# Tuning an antibody Fv against a PqqA binding protein

The surface this antibody covers, on a PqqA binding protein from Gammaproteobacteria, has two contrasting parts. One is a helix lined with aspartates and glutamates. Beside it, strands and loops offer backbone groups for hydrogen bonding, along with aromatic and other nonpolar side chains.

Target sequence: MIENHHIINIAPLHRFQWEEAQQCFVILYPEGMVQLNPTAGEILRRCDGQRCVTDIVRDLQNTFPEGGNAIAADVSDFLEAAQEHGWISIK

Starting Fv: VH: EVQLVQSGAEVKKPGSSVKVSCKASGGTFSRLSINWVRQAPGQGLEWMGGILLKFGIINYAQKFQGRVTITADESTSTAYMELSSLRSEDTAVYFCARPLKRFLAGFDIWGQGTMVTVSS VL: QSVLTQPPSASGTPGLRVTISCSGSSSNIGRSDVNWYQHLPGTAPKLLIHSNNKRASGVPDRFSGSKSGTSASLAISGLQSEDEADYYCAAYDYRLKGVVFGGGTKLTVL

The two are predicted to dock like this:
């Protein structure tokens, strides 16, 4: 279970980047690539090994004020999925 | 609770495509992870891929990469699996299924299966 | 070849105990939870065990699962004739980024 104080980073051997040809965010890993929708991409770009979950939520709320209280739930749901897929590491 | 109902059996020629539907009822469709598993005659279960619509997450098994397309339509609560360039070895029963917990955990709800026969 | 290795067949006598093994690697069983399915011909697979050793809803307590290192085991005690089925282990593989199944074990009850 991911908690608010956990620091989130991209997992080893994975790269998060914008793909100009695809016009989307992606995760690259040795065996392939995963395309991400804008919601997932904006969360992952803040997974920098320095921000905790609370910081990520706060940053997203400041950047997308129209998202309001729904942002915390979306971040929590996404980070659980990302951990399950092995895209992130938690400290 | 959550139920998954699939489209009916299909007979297809080699080289064509098939698109199997999986309609979900119960629960919130965008939060469901819908996975596709097939079983060819005399063979074991084989995961093909899955979709979680809320975050646009789509995974394909390497074996099917390039031939399988998984999509979903939130307005009809329906997921789709399309397999192209069909061969006789693609003859199988195709199941949709959803995980019990988390997004990739054990599949506790299954559709009834769709038989796809590929023959000349 | 299946990523997870199971014996292709097993047999047991009614009332006795049978075990089915599942061998994987550090990228799957060694790192993720093992699930077990029962599959009867003409039906959808049925989840028996999830989270390595937890029975799914409605599964009799004579079914149990365990995991050690990169291997897992399904045990069926008090074997009954309706237990005759195919049994599959499964786990997520972090290297392949997908769910992998064992080749299946056909259980015959004699």
């Amino acid at each position: 279970m991911i908690e608010n104080h956990h620091i989130i980073n991209i997992a080893p051997l994975h790269r998060f980047q914008w793909e100009e040809a695809q016009q989307c965010f992606v995760i690259l890993y040795p065996e392939g690539m995963v395309q991400l929708n804008p919601t997932a991409g904006e969360i992952l770009r803040r997974c920098d090994g320095q921000r905790c979950v609370t910081d990520i939520v706060r940053d997203l709320q400041n950047t997308f004020p129209e998202g309001g209280n729904a942002i915390a739930a979306d971040v929590s749901d996404f980070l659980e999925a990302a951990q399950e897929h092995g895209w992130i590491s938690i400290k | 609770e959550v139920q998954l109902v699939q489209s009916g059996a299909e007979v297809k020629k080699p080289g064509s495509s098939v698109k199997v539907s999986c309609k979900a009822s119960g629960g919130t469709f965008s939060r469901l992870s819908i996975n596709w598993v097939r079983q060819a005659p005399g063979q074991g279960l084989e995961w093909m891929g899955g979709i979680l619509l809320k975050f646009g997450i789509i995974n394909y098994a390497q074996k099917f990469q390039g031939r399988v397309t998984i999509t979903a339509d939130e307005s009809t609560s329906t997921a789709y699996m399309e397999l192209s360039s069909l061969r006789s070895e693609d003859t199988a029963v195709y199941f949709c299924a959803r995980p019990l917990k988390r997004f990739l955990a054990g599949f506790d709800i299954w559709g009834q299966g769709t038989m796809v026969t590929v023959s000349s | 070849q299946s990523v997870l290795t199971q014996p292709p067949s097993a047999s047991g006598t009614p009332g006795l105990r049978v075990t089915i093994s599942c061998s994987g690697s550090s990228s799957n069983i060694g790192r993720s939870d093992v699930n077990w399915y029962q599959h009867l011909p003409g039906t959808a697979p049925k989840l028996l065990i999830h989270s390595n050793n937890k029975r799914a809803s409605g599964v009799p307590d004579r079914f149990s699962g365990s995991k050690s290192g990169t291997s897992a085991s399904l045990a069926i005690s008090g074997l009954q004739s309706e237990d005759e089925a195919d049994y599959y282990c499964a786990a997520y593989d972090y290297r392949l980024k997908g769910v992998v199944f064992g080749g299946g074990t056909k259980l015959t009850v004699l």

All structures and effects described here come from a computational model, so they are plausible predictions that no measurement has verified.

Binder residues are marked VH or VL, and numbering runs sequentially along each chain instead of following an antibody scheme. Each variant is made from, and compared with, the best design so far, called the incumbent.

## VH glycine 56 to tyrosine and VH leucine 104 to lysine

With tyrosine in CDR-H2 and lysine in CDR-H3, predicted affinity falls. VH Leu104 rests against target Glu84 and His85 and makes a backbone hydrogen bond to the glutamate. Lysine trades these contacts for a salt bridge to target Glu84, while VH Tyr56 remains as marginal as the glycine. Elsewhere, VH Arg31 loses its salt bridge. The new charge pair may not repay the lost packing, though either substitution could be responsible. The starting design stays.

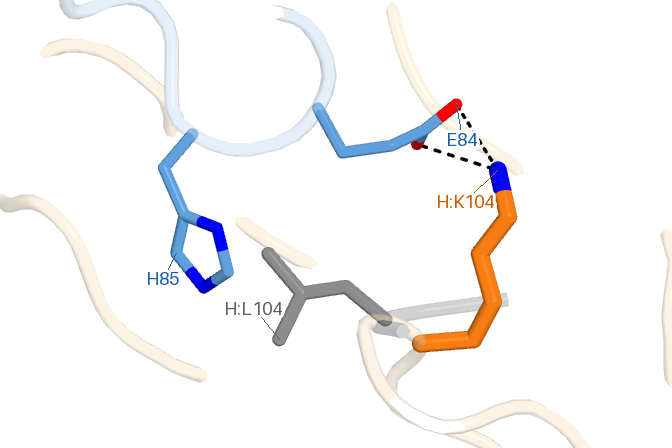
VH leucine 104 to lysine beside target Glu84 and His85, with the old side chain gray, the new one orange and target residues blue. Only one of the repeated predictions is pictured each time, with dashes for its possible hydrogen bonds; the description keeps to bonds found in a majority of the models.

## VH arginine 31 to lysine

Lysine at this CDR-H1 position leaves predicted affinity essentially unchanged. VH Arg31 forms a salt bridge with target Asp77, whereas the shorter lysine finds no lasting partner. The bridge therefore seems to contribute little, as is common when water competes for exposed charges. The incumbent keeps its arginine.

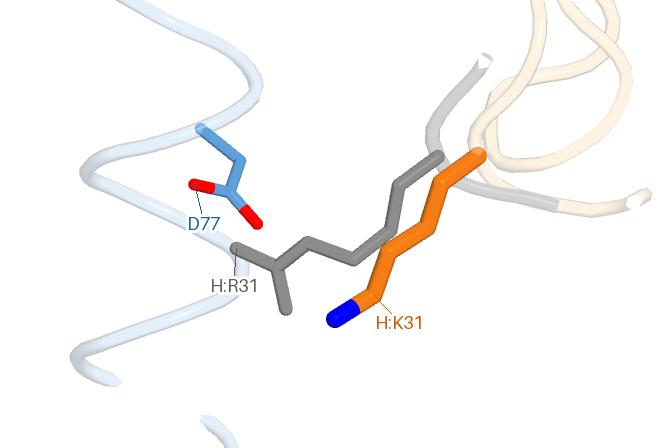
VH arginine 31 to lysine, with target Asp77.

## VH leucine 104 to isoleucine and VL lysine 97 to glycine

Isoleucine and glycine together bring a large predicted gain. VH Ile104 makes the same contacts as leucine with target Glu84 and His85. In CDR-L3, glycine gives up the lysine's hydrogen bonds to target His14 and the His85 backbone, and only grazes target Tyr29.

Its neighbors engage instead: VL Arg95 packs against target Pro30 and bonds backbone to backbone with target Glu31, which VL Leu96 now touches too. Glycine may let the loop settle more comfortably, but its share cannot be separated from the isoleucine's. Both pass into the new incumbent.

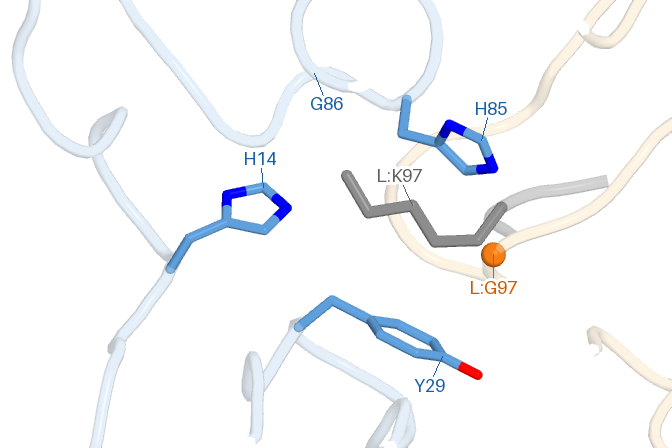
VL lysine 97 to glycine, with target His14, Tyr29, His85 and Gly86.

## VH glycine 56 to glutamate and VH isoleucine 104 to leucine

Adding glutamate while restoring leucine makes predicted affinity much lower. VH Glu56 only skims target Gln35 and Asn37, and VH Leu104 keeps the packing but loses the backbone hydrogen bond to target Glu84. Next door, VH Phe55 and Phe103 lose backbone bonds to target Asn37 and Glu84, respectively. Glycine permits backbone shapes that other residues resist, so replacing it may strain CDR-H2, and an acid may be unwelcome near this acidic surface. Neither substitution is kept.

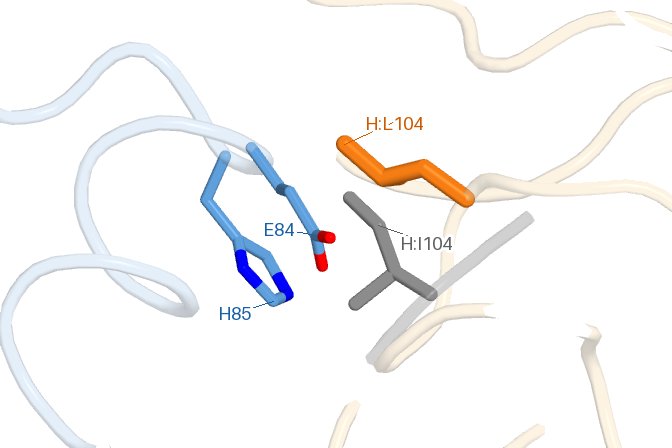
VH isoleucine 104 to leucine, with target Glu84 and His85.

## VL tyrosine 92 to arginine and VL leucine 96 to phenylalanine

The variant with arginine and phenylalanine in CDR-L3 scores below the incumbent. VL Arg92 preserves the tyrosine's contact with target His85 and adds a hydrogen bond to the target Glu84 backbone. However, VL Phe96 hardly reaches target Glu31, where leucine packs, and VH Phe103 loses its backbone bond to target Glu84. These losses plausibly outweigh the additions, and the pair is dropped.

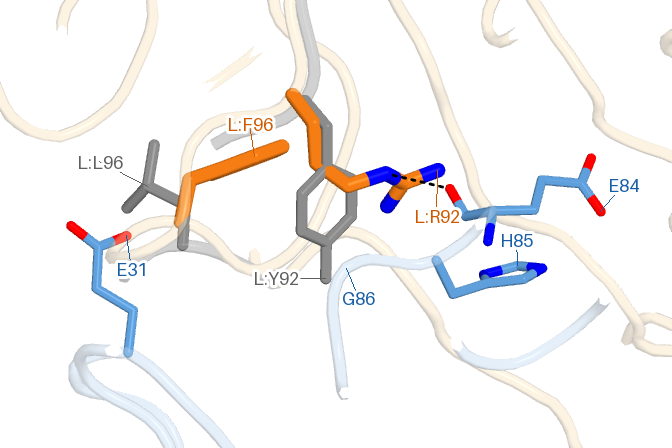
VL tyrosine 92 to arginine and leucine 96 to phenylalanine near target Glu31, Glu84 and His85, with the old binder laid onto the new pose.

## VH asparagine 59 to valine and VH phenylalanine 103 to tryptophan

The predicted effect of valine and tryptophan is neutral. VH Val59 packs against target Val34, which asparagine only brushes. VH Trp103 covers target Asp77, Glu80 and Ala81 as phenylalanine does, but packs against target Glu84 in place of a backbone hydrogen bond. New hydrogen bonds appear elsewhere, while VL Arg95 loses its packing on target Pro30 and its backbone bond to Glu31. The changes seem to cancel, and the incumbent stands.

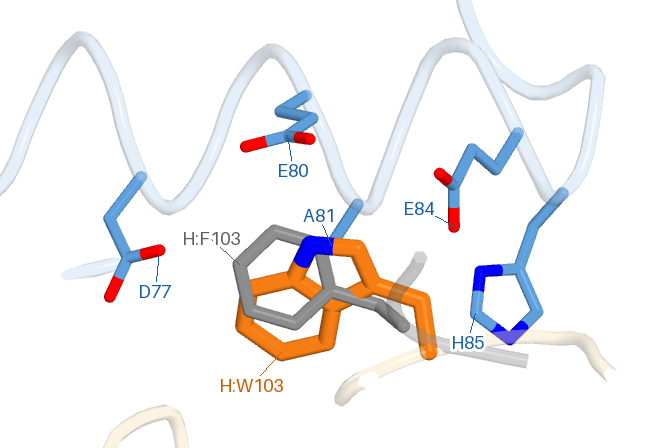
VH phenylalanine 103 to tryptophan, with target Asp77, Glu80, Ala81, Glu84 and His85.

## VL tyrosine 94 to phenylalanine and VL arginine 95 to lysine

Phenylalanine and lysine at these adjacent positions produce a predicted loss. VL Phe94 sits more closely against target His85 and Gly86 than tyrosine does. Yet VL Lys95 lacks the arginine's packing on target Pro30 and backbone bond to target Glu31, and VL Leu96 leaves that glutamate too. Even conservative substitutions can apparently loosen a loop's hold. Neither is retained.

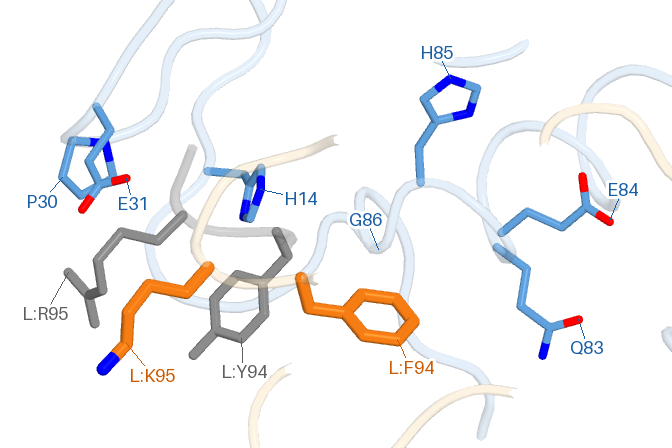
VL tyrosine 94 to phenylalanine and arginine 95 to lysine, with target Pro30, Glu31, His85 and Gly86.

## VH glycine 56 to phenylalanine and VH arginine 102 to asparagine

With phenylalanine and asparagine installed, predicted affinity falls sharply. VH Asn102 replaces the arginine's salt bridge to target Glu84 with a backbone hydrogen bond. VH Phe56 finds no stable contact, and its neighbors shift: backbone bonds to target Asn37 are lost or rearranged, and VH Phe55 leaves target Thr39. A disturbed CDR-H2 and a missing positive charge are both credible causes. The incumbent is unchanged.

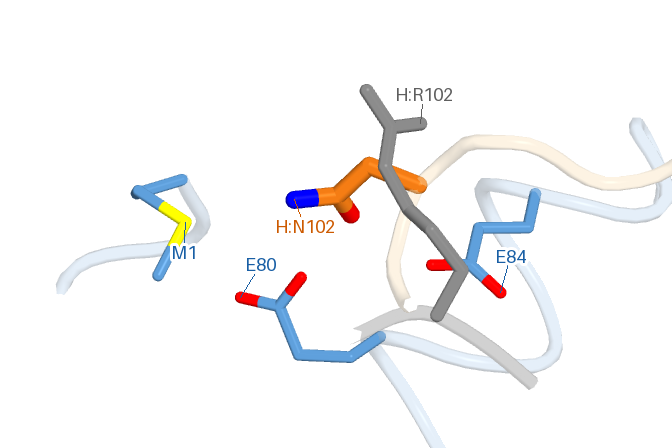
VH arginine 102 to asparagine, with target Met1, Glu80 and Glu84.

## VH isoleucine 57 to alanine

Alanine here makes predicted affinity rise. The small side chain still packs against target Trp87, and the surrounding loop gains contacts. VH Ile58 bonds backbone to backbone with target Gln35, VH Phe55 adds a backbone hydrogen bond to target Asn37, and VH Asn59 meets target Val34. Removing bulk probably lets CDR-H2 lie closer to the target strand. This variant becomes the incumbent.

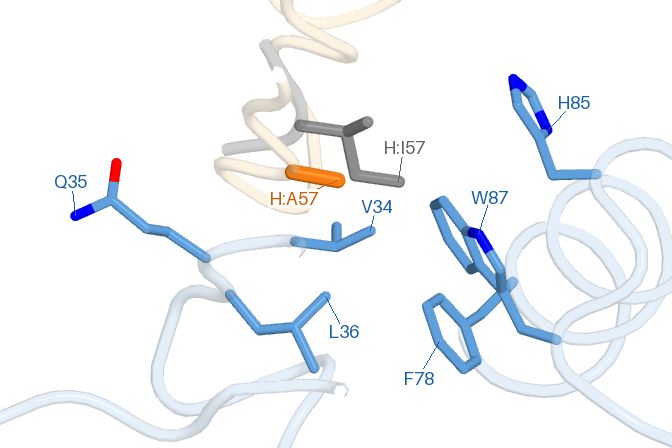
VH isoleucine 57 to alanine, with target Val34, Gln35, Leu36, Phe78, His85 and Trp87.

## VH leucine 52 to glutamate and VL glycine 97 to lysine

For glutamate combined with the restored lysine, the predicted effect is negative. VH Leu52 lies against the rings of target His85 and Trp87, but glutamate holds no steady contact, perhaps because a carboxylate prefers water to that patch. VL Lys97 regains its contacts with target His14 and Tyr29, so a residue can gain contacts while the design as a whole scores lower. Either substitution may carry the cost, and both are discarded.

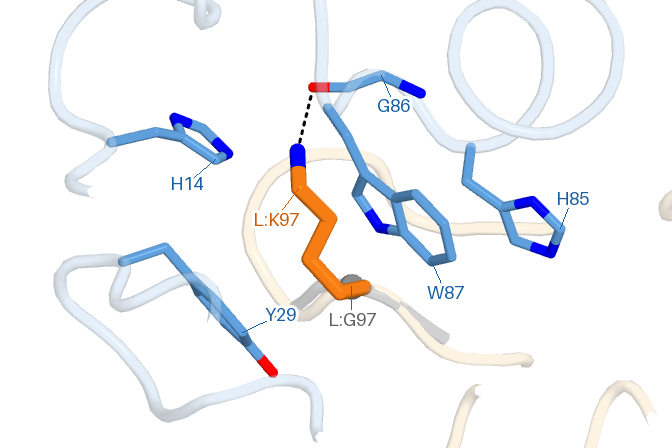
VL glycine 97 to lysine, with target His14, Tyr29, His85, Gly86 and Trp87.

## VH phenylalanine 55 to serine

Serine alone causes a large predicted loss. The ring of VH Phe55 nestles among target Thr39, Ala40, Asp77 and Phe78, and serine retains only the last of these packing partners. Backbone bonding between the loop and target Asn37 also thins. The phenylalanine appears to be an anchor that both buries nonpolar surface and positions the loop, and it stays.

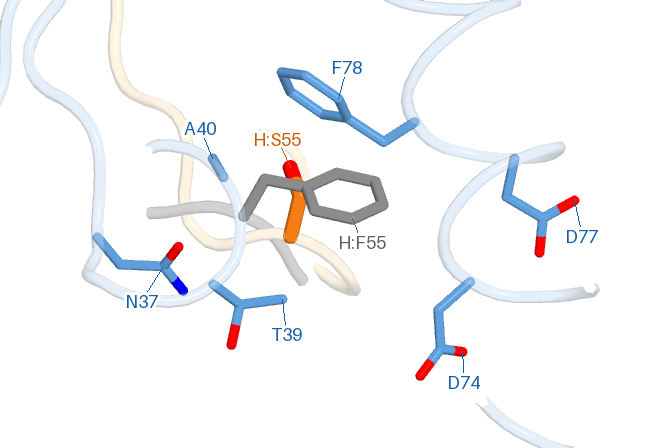
VH phenylalanine 55 to serine, with target Asn37, Thr39, Ala40, Asp74, Asp77 and Phe78.

## VH leucine 52 to isoleucine and VH isoleucine 58 to threonine

The isoleucine and threonine variant scores about level with the incumbent. VH Ile52 packs against target His85 and Trp87 just as leucine does. VH Thr58 keeps the hydrogen bond to target Gln35, which joins the two backbones and so presumably depends little on the side chain. The pair is not adopted.

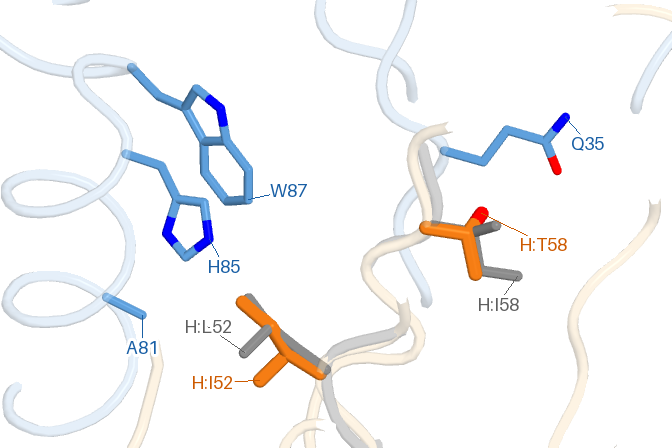
VH leucine 52 to isoleucine and isoleucine 58 to threonine, with target Gln35, Ala81, His85 and Trp87.

## VH lysine 54 to asparagine and VL arginine 95 to tyrosine

With asparagine and tyrosine replacing two positive residues, predicted affinity is lower. VH Asn54 keeps the backbone bond to target Asn37 but cannot form the lysine's salt bridges to target Asp74 and Asp77. VL Tyr95 likewise turns a salt bridge with target Glu31 into simple packing. VH Arg102 picks up target Asp77, seemingly too little to offset the lost charge pairing. The incumbent keeps both basic residues.

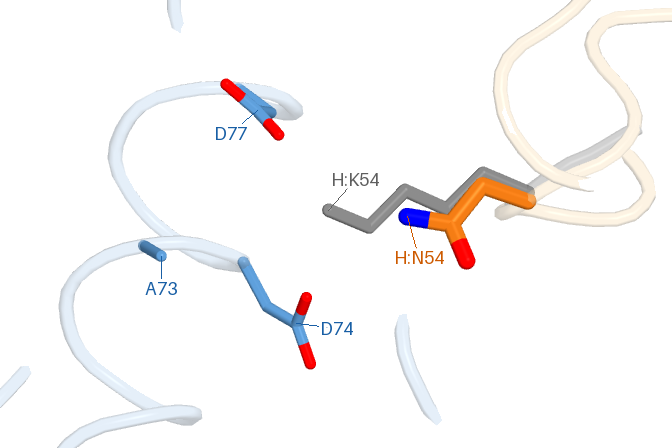
VH lysine 54 to asparagine, with target Ala73, Asp74 and Asp77.

## VH alanine 57 to aspartate

The aspartate variant scores far below the incumbent. The model cannot place it reliably on the target, so there are no new contacts to read. Since VH Ala57 sits against target Trp87, a reasonable inference is that this close, nonpolar site cannot accommodate a charge stripped of its water. Alanine remains.

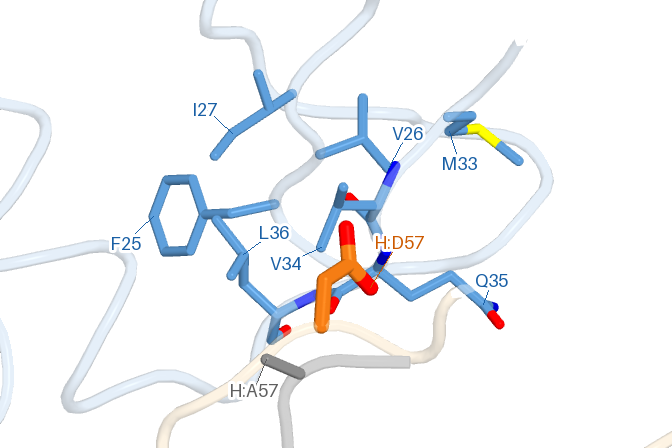
VH alanine 57 to aspartate, laid onto the earlier design's pose, with target Phe25, Ile27, Val34, Gln35 and Leu36.

## VH arginine 31 to lysine and VH leucine 52 to isoleucine

When this lysine and isoleucine come together, predicted affinity is higher. VH Lys31 drops the salt bridge to target Asp77, and VH Ile52 only brushes target Ala81, His85 and Trp87. The sole addition is packing between VH Lys54 and target Asp74, so the contacts do not really explain the gain. Each substitution has already appeared in a neutral variant, which suggests that context matters. Both join the incumbent.

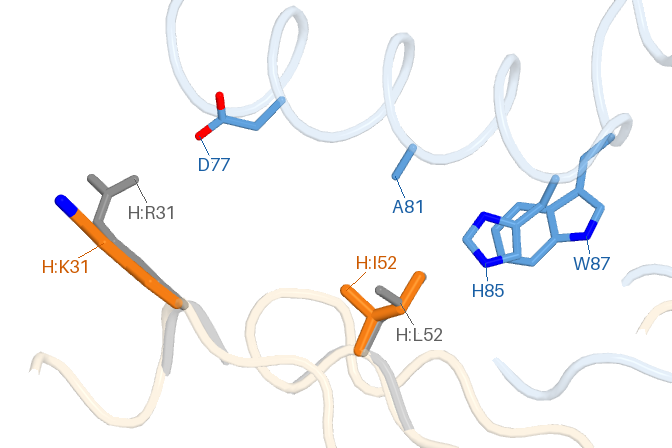
VH leucine 52 to isoleucine and arginine 31 to lysine, with target Asp77, Ala81, His85 and Trp87.

## VH alanine 57 to isoleucine and VH arginine 102 to glycine

Restoring isoleucine and introducing glycine gives a predicted loss. VH Arg102 forms salt bridges with target Asp77 and Glu80, while glycine makes no lasting contact. VH Ile57 reaches target Phe78 as well as Trp87, but it has already scored below alanine in a direct comparison. Both substitutions may contribute, and neither is carried forward.

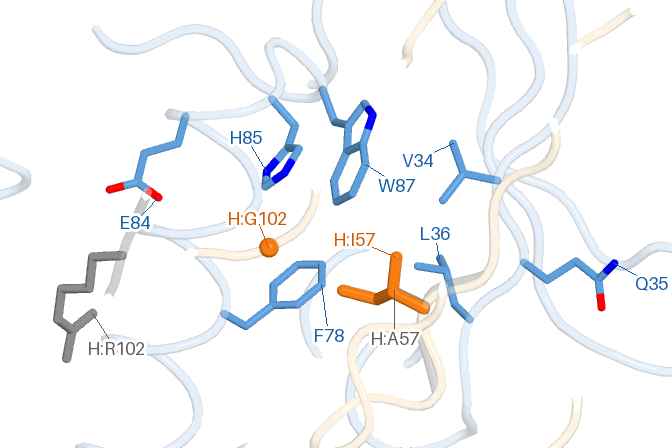
VH alanine 57 to isoleucine and arginine 102 to glycine, with target Val34, Phe78, Glu84, His85 and Trp87.

## The final design and what the target wants

The best design carries VH arginine 31 to lysine, leucine 52 to isoleucine, isoleucine 57 to alanine and leucine 104 to isoleucine, plus VL lysine 97 to glycine. Its predicted affinity is much higher than the starting design's, and its interface is modelled with confidence.

Final Fv: VH: EVQLVQSGAEVKKPGSSVKVSCKASGGTFSKLSINWVRQAPGQGLEWMGGIILKFGAINYAQKFQGRVTITADESTSTAYMELSSLRSEDTAVYFCARPLKRFIAGFDIWGQGTMVTVSS VL: QSVLTQPPSASGTPGLRVTISCSGSSSNIGRSDVNWYQHLPGTAPKLLIHSNNKRASGVPDRFSGSKSGTSASLAISGLQSEDEADYYCAAYDYRLGGVVFGGGTKLTVL

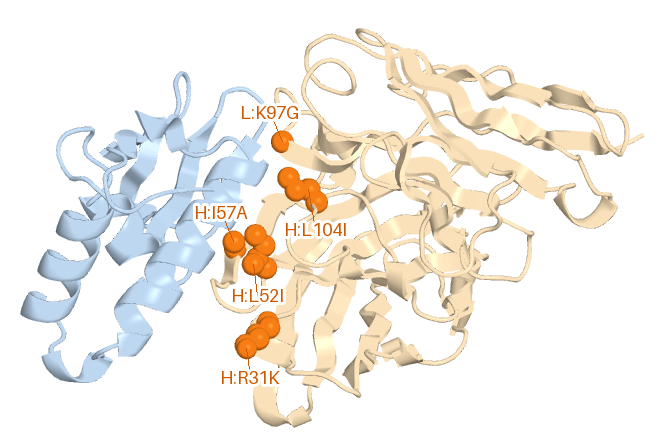
The final complex, with the target pale blue, the binder pale orange and side chains that differ from the start as orange spheres.

The predictions favor a CDR-H2 that lies close to the target, making backbone hydrogen bonds to target Gln35 and Asn37. The clearest evidence, from single substitutions, supports a large aromatic at VH 55 and a small nonpolar residue at VH 57. Glycine seems preferable at VH 56, although every replacement there comes paired with another substitution.

Around this core, the predictions favor positive side chains facing the target's acids: VH Lys54 at target Asp74 and Asp77, VH Arg102 at target Asp77 and Glu80, and VL Arg95 at target Glu31. The salt bridge from VH 31 is dispensable. Branched nonpolar residues appear to suit VH 52 and 104, near target His85, which VL Tyr92 and Tyr94 also cover. Leucine at VL 96 and glycine at VL 97 accompany the best-scoring designs.

The choices to avoid, by these predictions, are acidic residues at VH 52, 56 or 57, bulk at VH 56 or 57, loss of the ring at VH 55, and removal of the positive charges at VH 54, VH 102 and VL 95.